# Substitutions at a nanobody interface with a C-type lectin domain

The target is a C-type lectin domain-containing protein from Boreoeutheria.

Target sequence: MVAEVDSRGSHQHHSSSREHSHEAICFVCNTCPEKWINFQRKCYYFGKGTKQWVHARYACEDMEGQLVSIHSLEEQDFLTKHASHTGSWIGLRNLDLKGEFVWVDGSHVDYSNWAPGEPTSRSQGEDCVMMRGSGHWNDAFCDRELGAWVCDRLATCTPPASEGSAESVGPDSRRGPDGRLPAPSAPLHS

Starting nanobody, numbered sequentially: QVQLQESGGGLVQSGGSLRLSCAASRNISDFTIMGWYRQAPGNQRELVASIYDDGYTLYVDSVKGRFTISRDIAENTVYLQMNSLNPEDTAVYYCKGVISLRYRAVSYWGKGTQVTVSS

Predicted structure:
Amino acid sequence: MVAEVDSRGSHQHHSSSREHSHEAICFVCNTCPEKWINFQRKCYYFGKGTKQWVHARYACEDMEGQLVSIHSLEEQDFLTKHASHTGSWIGLRNLDLKGEFVWVDGSHVDYSNWAPGEPTSRSQGEDCVMMRGSGHWNDAFCDRELGAWVCDRLATCTPPASEGSAESVGPDSRRGPDGRLPAPSAPLHS
Amino acid sequence: QVQLQESGGGLVQSGGSLRLSCAASRNISDFTIMGWYRQAPGNQRELVASIYDDGYTLYVDSVKGRFTISRDIAENTVYLQMNSLNPEDTAVYYCKGVISLRYRAVSYWGKGTQVTVSS
């Protein structure tokens, strides 16, 4: 029995079988707000409307998201299928002092999809990054106006299904005596 | 925990002025966006004005030239000066603040203050 989970040698088929056999103990993190599209553990909003990069950033933050960061070929392929044909702002920008591109959400830059010959920026000021209809990236002046932009945010997780019989209201147990969600502020008066 | 508290609402005659205040429990320079929204009975809450951390301001068309959003960092307060009020401005006004964190942005809302414009 233990041989199936041999941490030293059990890896070949072990990883693939875990995705399906034990859903009762796994959280599913794929729930998104209306108009947002789920892929893996994130939600994406494909914005329309002419904006400079910084205004696209604000629009995403106003919806509790951020301009999209991209971390894998699979994520890039998903984005390419859904993104505007005419180009979209994404969350990558050049830092002025070092010419280093970073994701605005603070995640690591561990994947890139630059078009051949990009980035080509030699300008002063900060450079911003757009994704072409092909999915490839190029740098652009941050005050350029694009008609599309992409936000992301983390998807919401749901509890394991095996606890469905406890549908008898976790929230009620968390409500204070007045039936509201616990306010963090119930200040002690004395 | 972030708390926003509106004040300055009330009853005013058409053509009058009011100044709404939104006091924050933390430094308002921490917010990337602060703004005012309003909700009239039977309607959805709608944007009125926003001020961004770079100083840019945005107004809906119906209030341009009449309303001014501003902030006072020393007082930790965002203001909405409302001039030339008309009955269509009657609503509950809410302050909103947005803080950008790693991997997410979080919105905070005040409790609202009633503005009533009589003819």
């Amino acid at each position: 029995m233990v041989a199936e989970v041999d941490s030293r040698g059990s890896h070949q088929h072990h990883s693939s079988s875990r995705e399906h056999s034990h859903e009762a103990i796994c959280f599913v993190c794929n729930t998104c707000p209306e108009k947002w599209i789920n892929f893996q553990r994130k939600c994406y909003y494909f914005g329309k409307g002419t904006k400079q990069w910084v205004h696209a950033r604000y629009a995403c933050e106003d919806m509790e998201g951020q301009l999209v960061s991209i971390h894998s070929l699979e994520e890039q392929d998903f984005l390419t299928k859904h993104a505007s044909h005419t180009g979209s702002w994404i969350g990558l920008r050049n830092l002025d002092l070092k010419g280093e591109f970073v994701w605005v959400d603070g995640s690591h830059v561990d994947y890139s999809n630059w078009a051949p010959g990009e980035p080509t920026s030699r300008s002063q000021g900060e450079d911003c990054v757009m994704m072409r209809g092909s999915g490839h990236w190029n740098d652009a002046f941050c005050d350029r106006e694009l008609g599309a932009w992409v936000c992301d945010r983390l998807a919401t997780c749901t509890p394991p299904a095996s606890e469905g019989s406890a549908e008898s209201v976790g929230p009620d147990s968390r409500r204070g005596p007045d039936g509201r969600l616990p306010a963090p502020s119930a200040p002690l008066h004395s | 925990q972030v708390q926003l508290q509106e004040s300055g609402g009330g009853l005013v005659q058409s053509g009058g002025s009011l100044r709404l205040s939104c006091a924050a429990s933390r430094n308002i320079s921490d917010f990337t966006i602060m703004g005012w929204y309003r909700q009239a009975p039977g309607n959805q809450r709608e944007l009125v004005a926003s001020i961004y951390d770079d100083g840019y301001t945005l107004y809906v068309d119906s209030v341009k030239g009449r309303f001014t959003i501003s902030r006072d960092i020393a007082e930790n307060t965002v203001y909405l000066q409302m001039n030339s009020l008309n009955p269509e401005d009657t609503a509950v006004y809410y302050c909103k603040g947005v803080i950008s964190l790693r991997y997410r942005a979080v919105s905070y809302w005040g409790k609202g203050t009633q503005v009533t414009v009589s003819s």

All structures and effects on binding come from computational prediction rather than measurement.

## CDR3 and CDR1

Following I99L in CDR3, the binder is predicted to bind the target more tightly than the starting design. Neither isoleucine nor leucine keeps a steady target contact here, so although the pose shifts, contacts do not explain the gain. This candidate becomes the baseline, the best design so far, on which substitutions are made and judged.

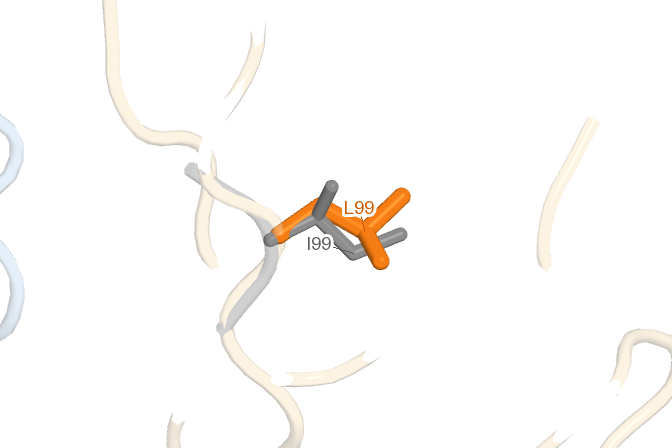
I99L, with the old side chain gray and the new one orange; target residues, otherwise blue, are too distant to be drawn. These views use one predicted model apiece and draw its polar contacts as dashes; the description keeps to bonds found in a majority of the models.

Where S107A is made in CDR3, predicted affinity climbs. Serine's side-chain hydrogen bond to target Glu64 disappears, but alanine keeps the backbone hydrogen bond and the packing against that residue in a shifted pose. The hydroxyl appears dispensable, and S107A joins the baseline.

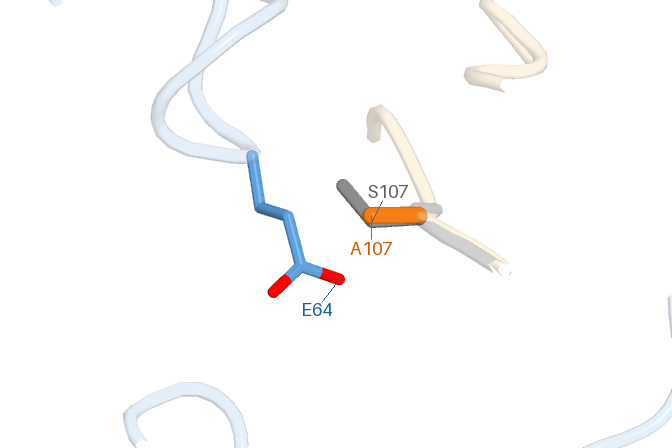
S107A beside target Glu64.

The T32N variant, in CDR1, is expected to leave the binder far less able to bind. Binder Thr32 hydrogen-bonds to Glu61 on a target helix, whereas the candidate cannot be placed reliably. Asparagine can also donate hydrogen bonds, so threonine's reach and shape may be what matter.

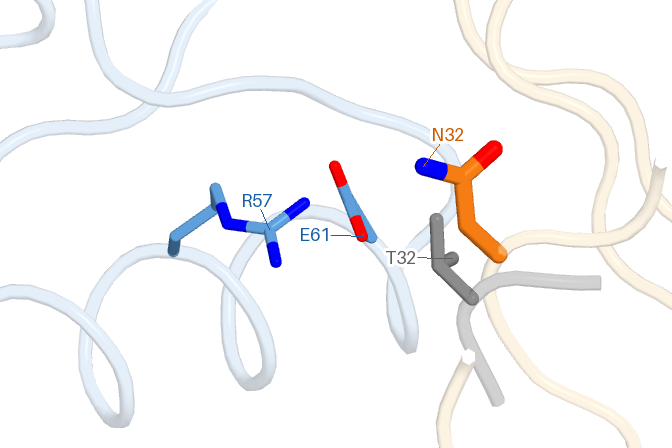
T32N with target Arg57 and Glu61.

Following L101Y in CDR3, the binder is predicted to bind less tightly than the baseline. Both residues hydrogen-bond to target Gln66 through their backbone, so that contact does not explain the loss. The pose shifts, perhaps to accommodate the larger ring, and Leu101 stays.

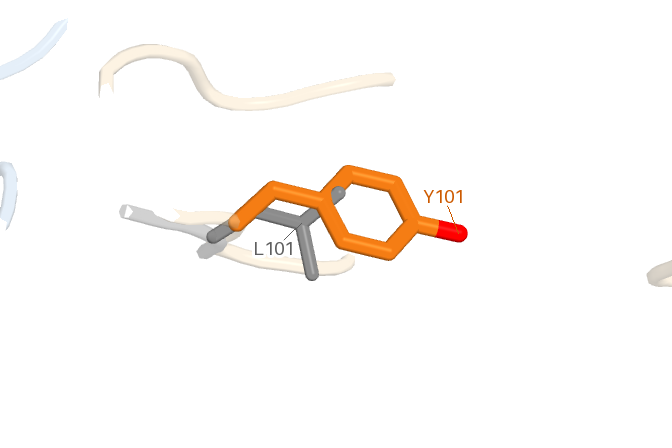
L101Y, with no target residue near enough to be drawn.

Where K96M is made in CDR3, computed affinity falls steeply. Binder Lys96 forms a salt bridge with target Asp62 and a hydrogen bond to its backbone. Methionine is similar in size but lacks the charged amine, which probably explains why no dependable complex emerges.

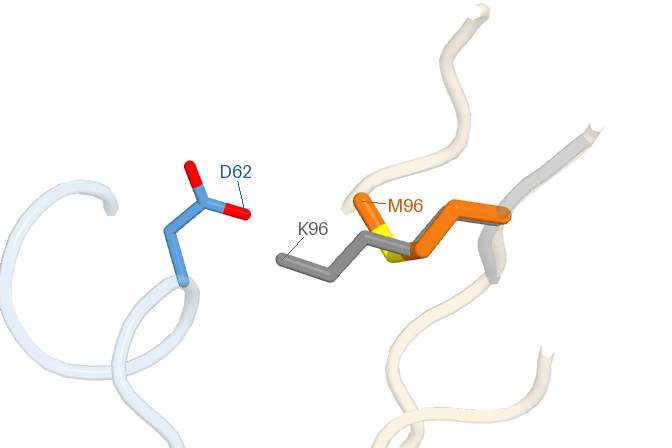
K96M, overlaid on the baseline pose, beside target Asp62.

The S100K variant, also in CDR3, is expected to bind far more weakly. Binder Ser100 hydrogen-bonds to both target Glu61 and Gln66, while lysine, in a shifted pose, bonds to the backbone of target Val104 instead. Despite the acidic surroundings, a long cation seems a poor replacement for a short hydroxyl that links two partners.

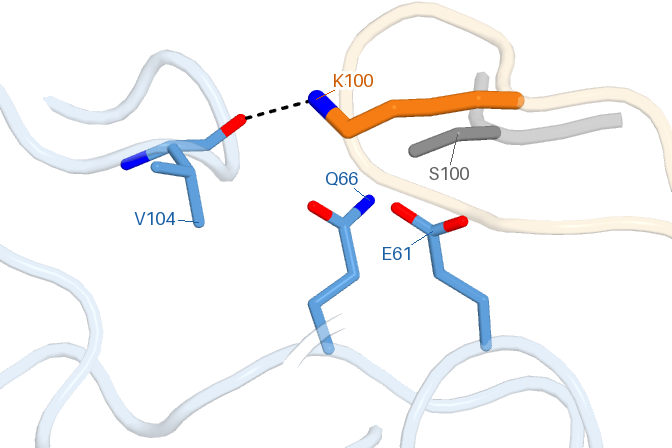
S100K with target Glu61, Gln66 and Val104.

Following V98I in CDR3, the binder is predicted to hold the target much less tightly. Valine and isoleucine both pack against target Glu61, so no lost contact accounts for the result. The pose moves, suggesting that there is little room for even one more carbon.

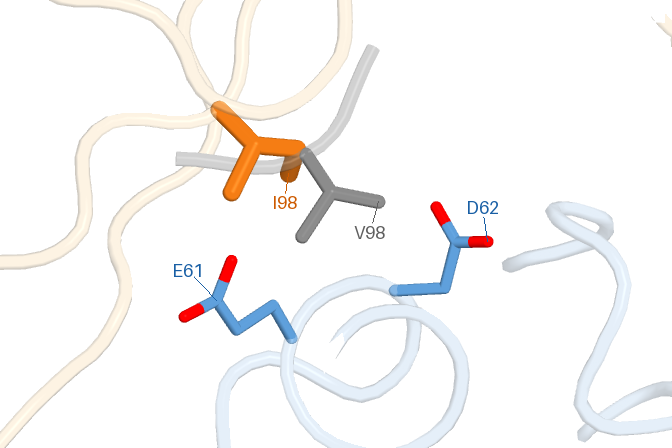
V98I beside target Glu61 and Asp62.

Where R104L is made in CDR3, modelled affinity drops sharply. The backbone hydrogen bond to target Gln66 survives a shift in pose, leaving the loss unexplained by contacts. Arginine's positive charge may complement this acidic surface from a distance. The baseline still carries only I99L and S107A.

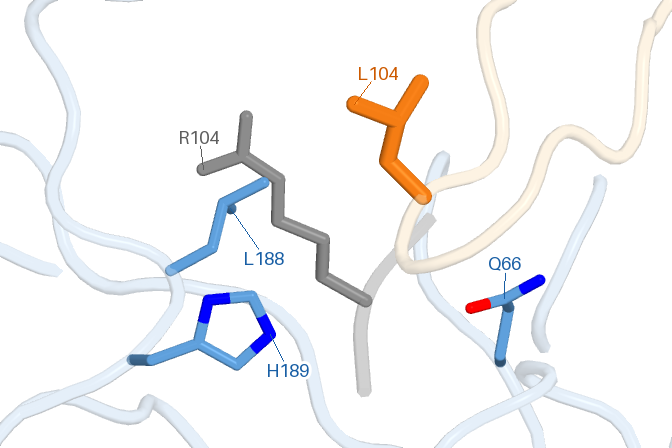
R104L with target Gln66, Leu188 and His189.

## CDR2 and CDR3 along the target helix

The Y52S variant, in CDR2, is predicted to leave the binder much less able to bind. Binder Tyr52 rests against target Tyr58, and with serine no convincing binding arrangement is found. Serine keeps a hydroxyl but gives up the ring, which likely supplies the packing surface.

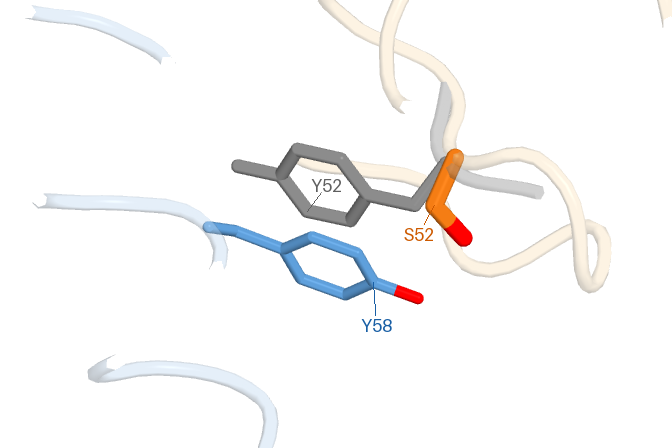
Y52S, overlaid on the baseline pose, beside target Tyr58.

Following D54G and L58E together in CDR2, the binder is expected to bind more tightly. Binder Asp54 hydrogen-bonds to and packs against target Tyr58, which glycine only grazes in the shifted pose. Binder position 58 has no lasting target contact as either leucine or glutamate. The contacts do not explain the gain, and neither substitution can be credited alone. Both enter the baseline.

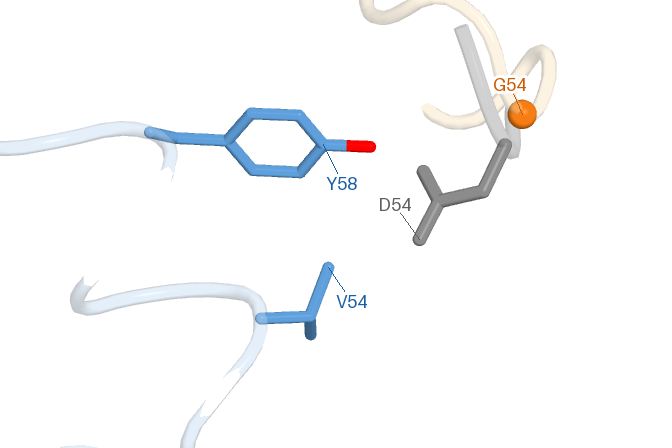
D54G with target Val54 and Tyr58.

Where G54E in CDR2 and S100V in CDR3 are made together, predicted affinity declines. Glutamate only brushes target Val54, Arg57 and Tyr58, adding little to glycine's faint contact. Valine packs against target Glu61 but gives up serine's hydrogen bonds, and as the pose shifts, binder Leu101 loses its backbone bond to target Gln66. These lost bonds are a plausible cause, although the two substitutions are not separated. Neither is kept.

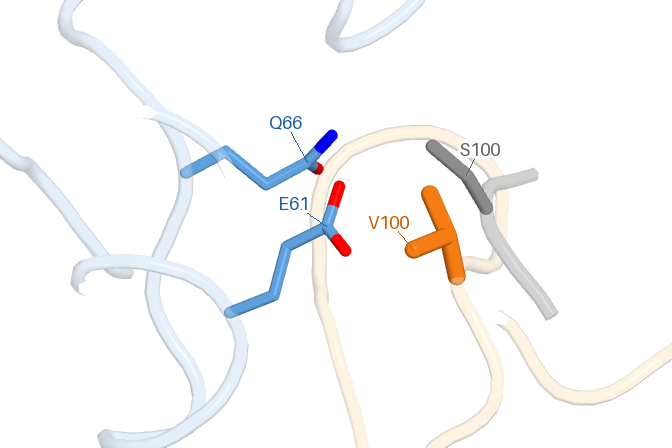
S100V with target Glu61 and Gln66.

The Y52L variant is expected to bind far more weakly than the baseline. Tyrosine's packing against target Tyr58 gives way to an uncertain placement of the binder. Taken with the serine result, this suggests that hydrophobicity alone is insufficient and that this CDR2 site favors tyrosine's broad, flat ring.

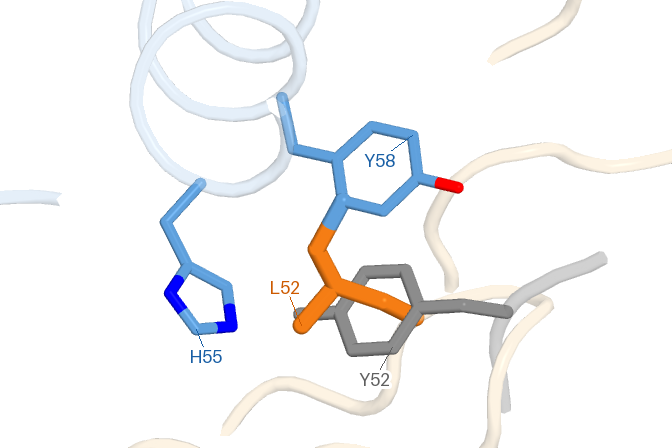
Y52L with target His55 and Tyr58.

Following D53R in CDR2, the binder is predicted to bind much less tightly. In the baseline, binder Asp53 hydrogen-bonds to and lies against target Tyr58, while the candidate has no reliable pose. Target Arg57, its salt-bridge partner in the starting design, is nearby, so arginine may bring charge repulsion as well as excess bulk.

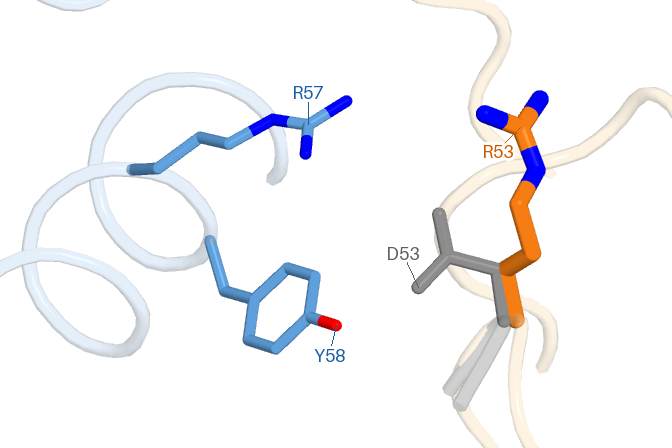
D53R, overlaid on the baseline pose, with target Arg57 and Tyr58.

## The target loops and target Tyr58

Where Y103D is made in CDR3, computed affinity falls heavily. Binder Tyr103 makes a backbone-to-backbone hydrogen bond with target Asp105 and packs against target Ser107, whereas aspartate merely skims target Gln66 and Asp105. The pose shifts, and hydrogen bonds from binder Ser100 to target Gln66 and from binder Arg102 to the backbone of target Gly106 also disappear. Removing the ring and placing a negative charge near target Asp105 may dislodge this stretch of CDR3.

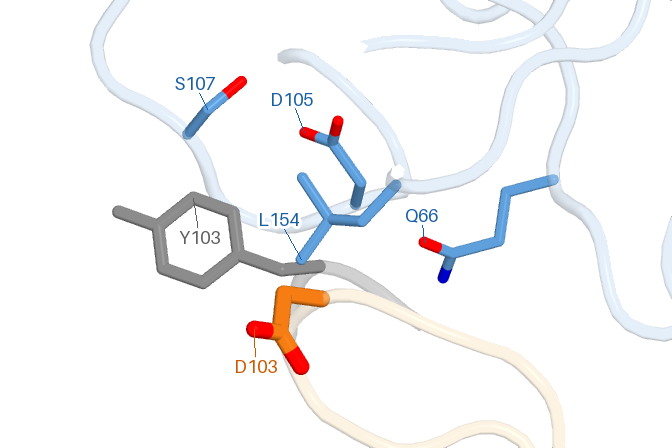
Y103D with target Gln66, Asp105, Ser107 and Leu154.

The variant combining Y52H in CDR2 with Y103N in CDR3 is expected to be far less able to bind. The two tyrosines pack against target Tyr58 and Ser107, respectively, and without them the complex is poorly defined. Smaller polar residues probably cannot supply the same packing, although the loss cannot be assigned to either site.

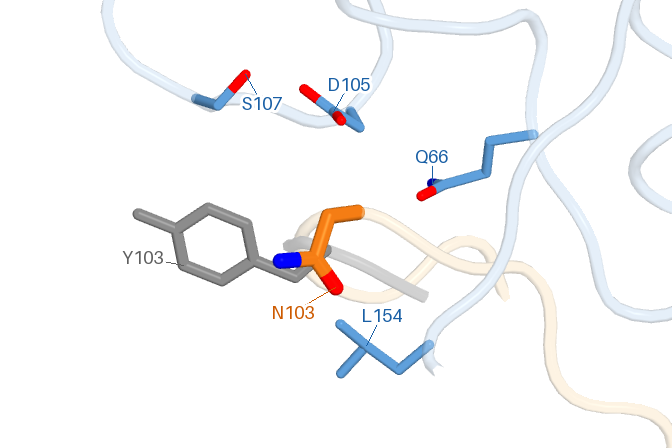
Y103N, overlaid on the baseline pose, with target Gln66, Asp105, Ser107 and Leu154.

Following V106G in CDR3, the binder is predicted to bind far less tightly. Binder Val106 makes only marginal contact with target Glu64, too little to explain why the candidate finds no trustworthy pose. Replacing a branched residue with flexible glycine may loosen the loop shape that positions its neighbors.

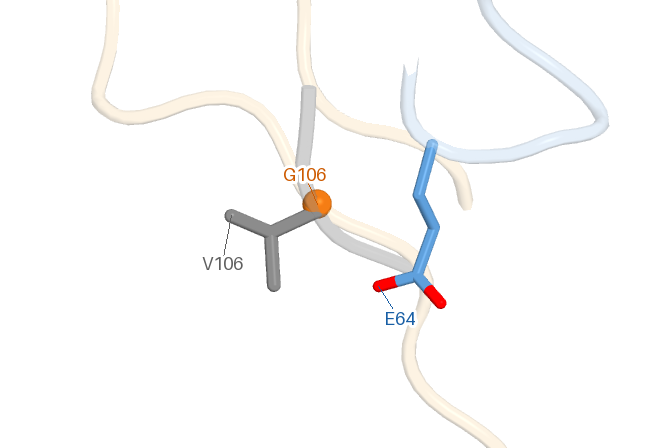
V106G, overlaid on the baseline pose, beside target Glu64.

Where G54A is made in CDR2, predicted affinity is roughly preserved. Glycine scarcely meets target Tyr58, while alanine forms a backbone hydrogen bond to it in a shifted pose. The added methyl group appears tolerated but brings no clear advantage, so the baseline keeps Gly54.

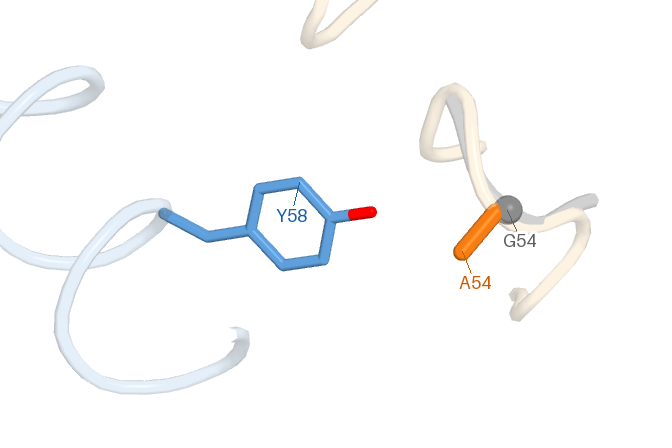
G54A beside target Tyr58.

## The complete interface

The best design carries D54G, L58E, I99L and S107A. It is predicted to bind far better than the starting nanobody, and its interface is modelled with confidence.

Final sequence: QVQLQESGGGLVQSGGSLRLSCAASRNISDFTIMGWYRQAPGNQRELVASIYDGGYTEYVDSVKGRFTISRDIAENTVYLQMNSLNPEDTAVYYCKGVLSLRYRAVAYWGKGTQVTVSS

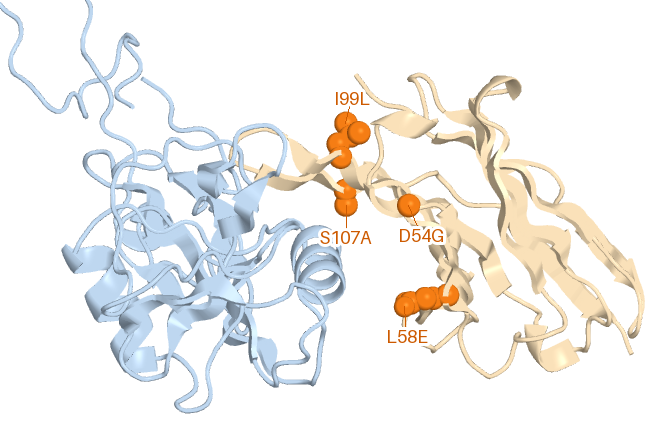
The final complex, with the target pale blue, the binder pale orange and side chains that differ from the start as orange spheres.

Against the target's acidic Glu61, Asp62 and Glu64, the predictions favor a positive charge at binder Lys96, short hydroxyl side chains at Thr32 and Ser100, and compact nonpolar ones at Val98 and Ala107. Binder Ile33 and Ala105 also pack here, though neither is varied. Around target Tyr58, the predictions favor the ring of binder Tyr52 and aspartate over arginine at position 53, with the unvaried binder Tyr56 resting against target His55.

The target loops at Gln66 and Asp105 to Ser107 are held largely by hydrogen bonds involving backbone atoms, yet side chains still matter. Binder Leu101, Tyr103, Arg104 and the nearby Val106 are each preferred to the replacements tried.

The predictions disfavor shrinking binder Tyr52 or Tyr103, neutralizing Lys96 or Arg104, enlarging Thr32, Val98, Ser100 or Leu101, and placing glycine at 106. They favor keeping that core and adjusting its margins: leucine at 99, alanine at 107, and glycine or alanine at 54 in combination with glutamate at 58.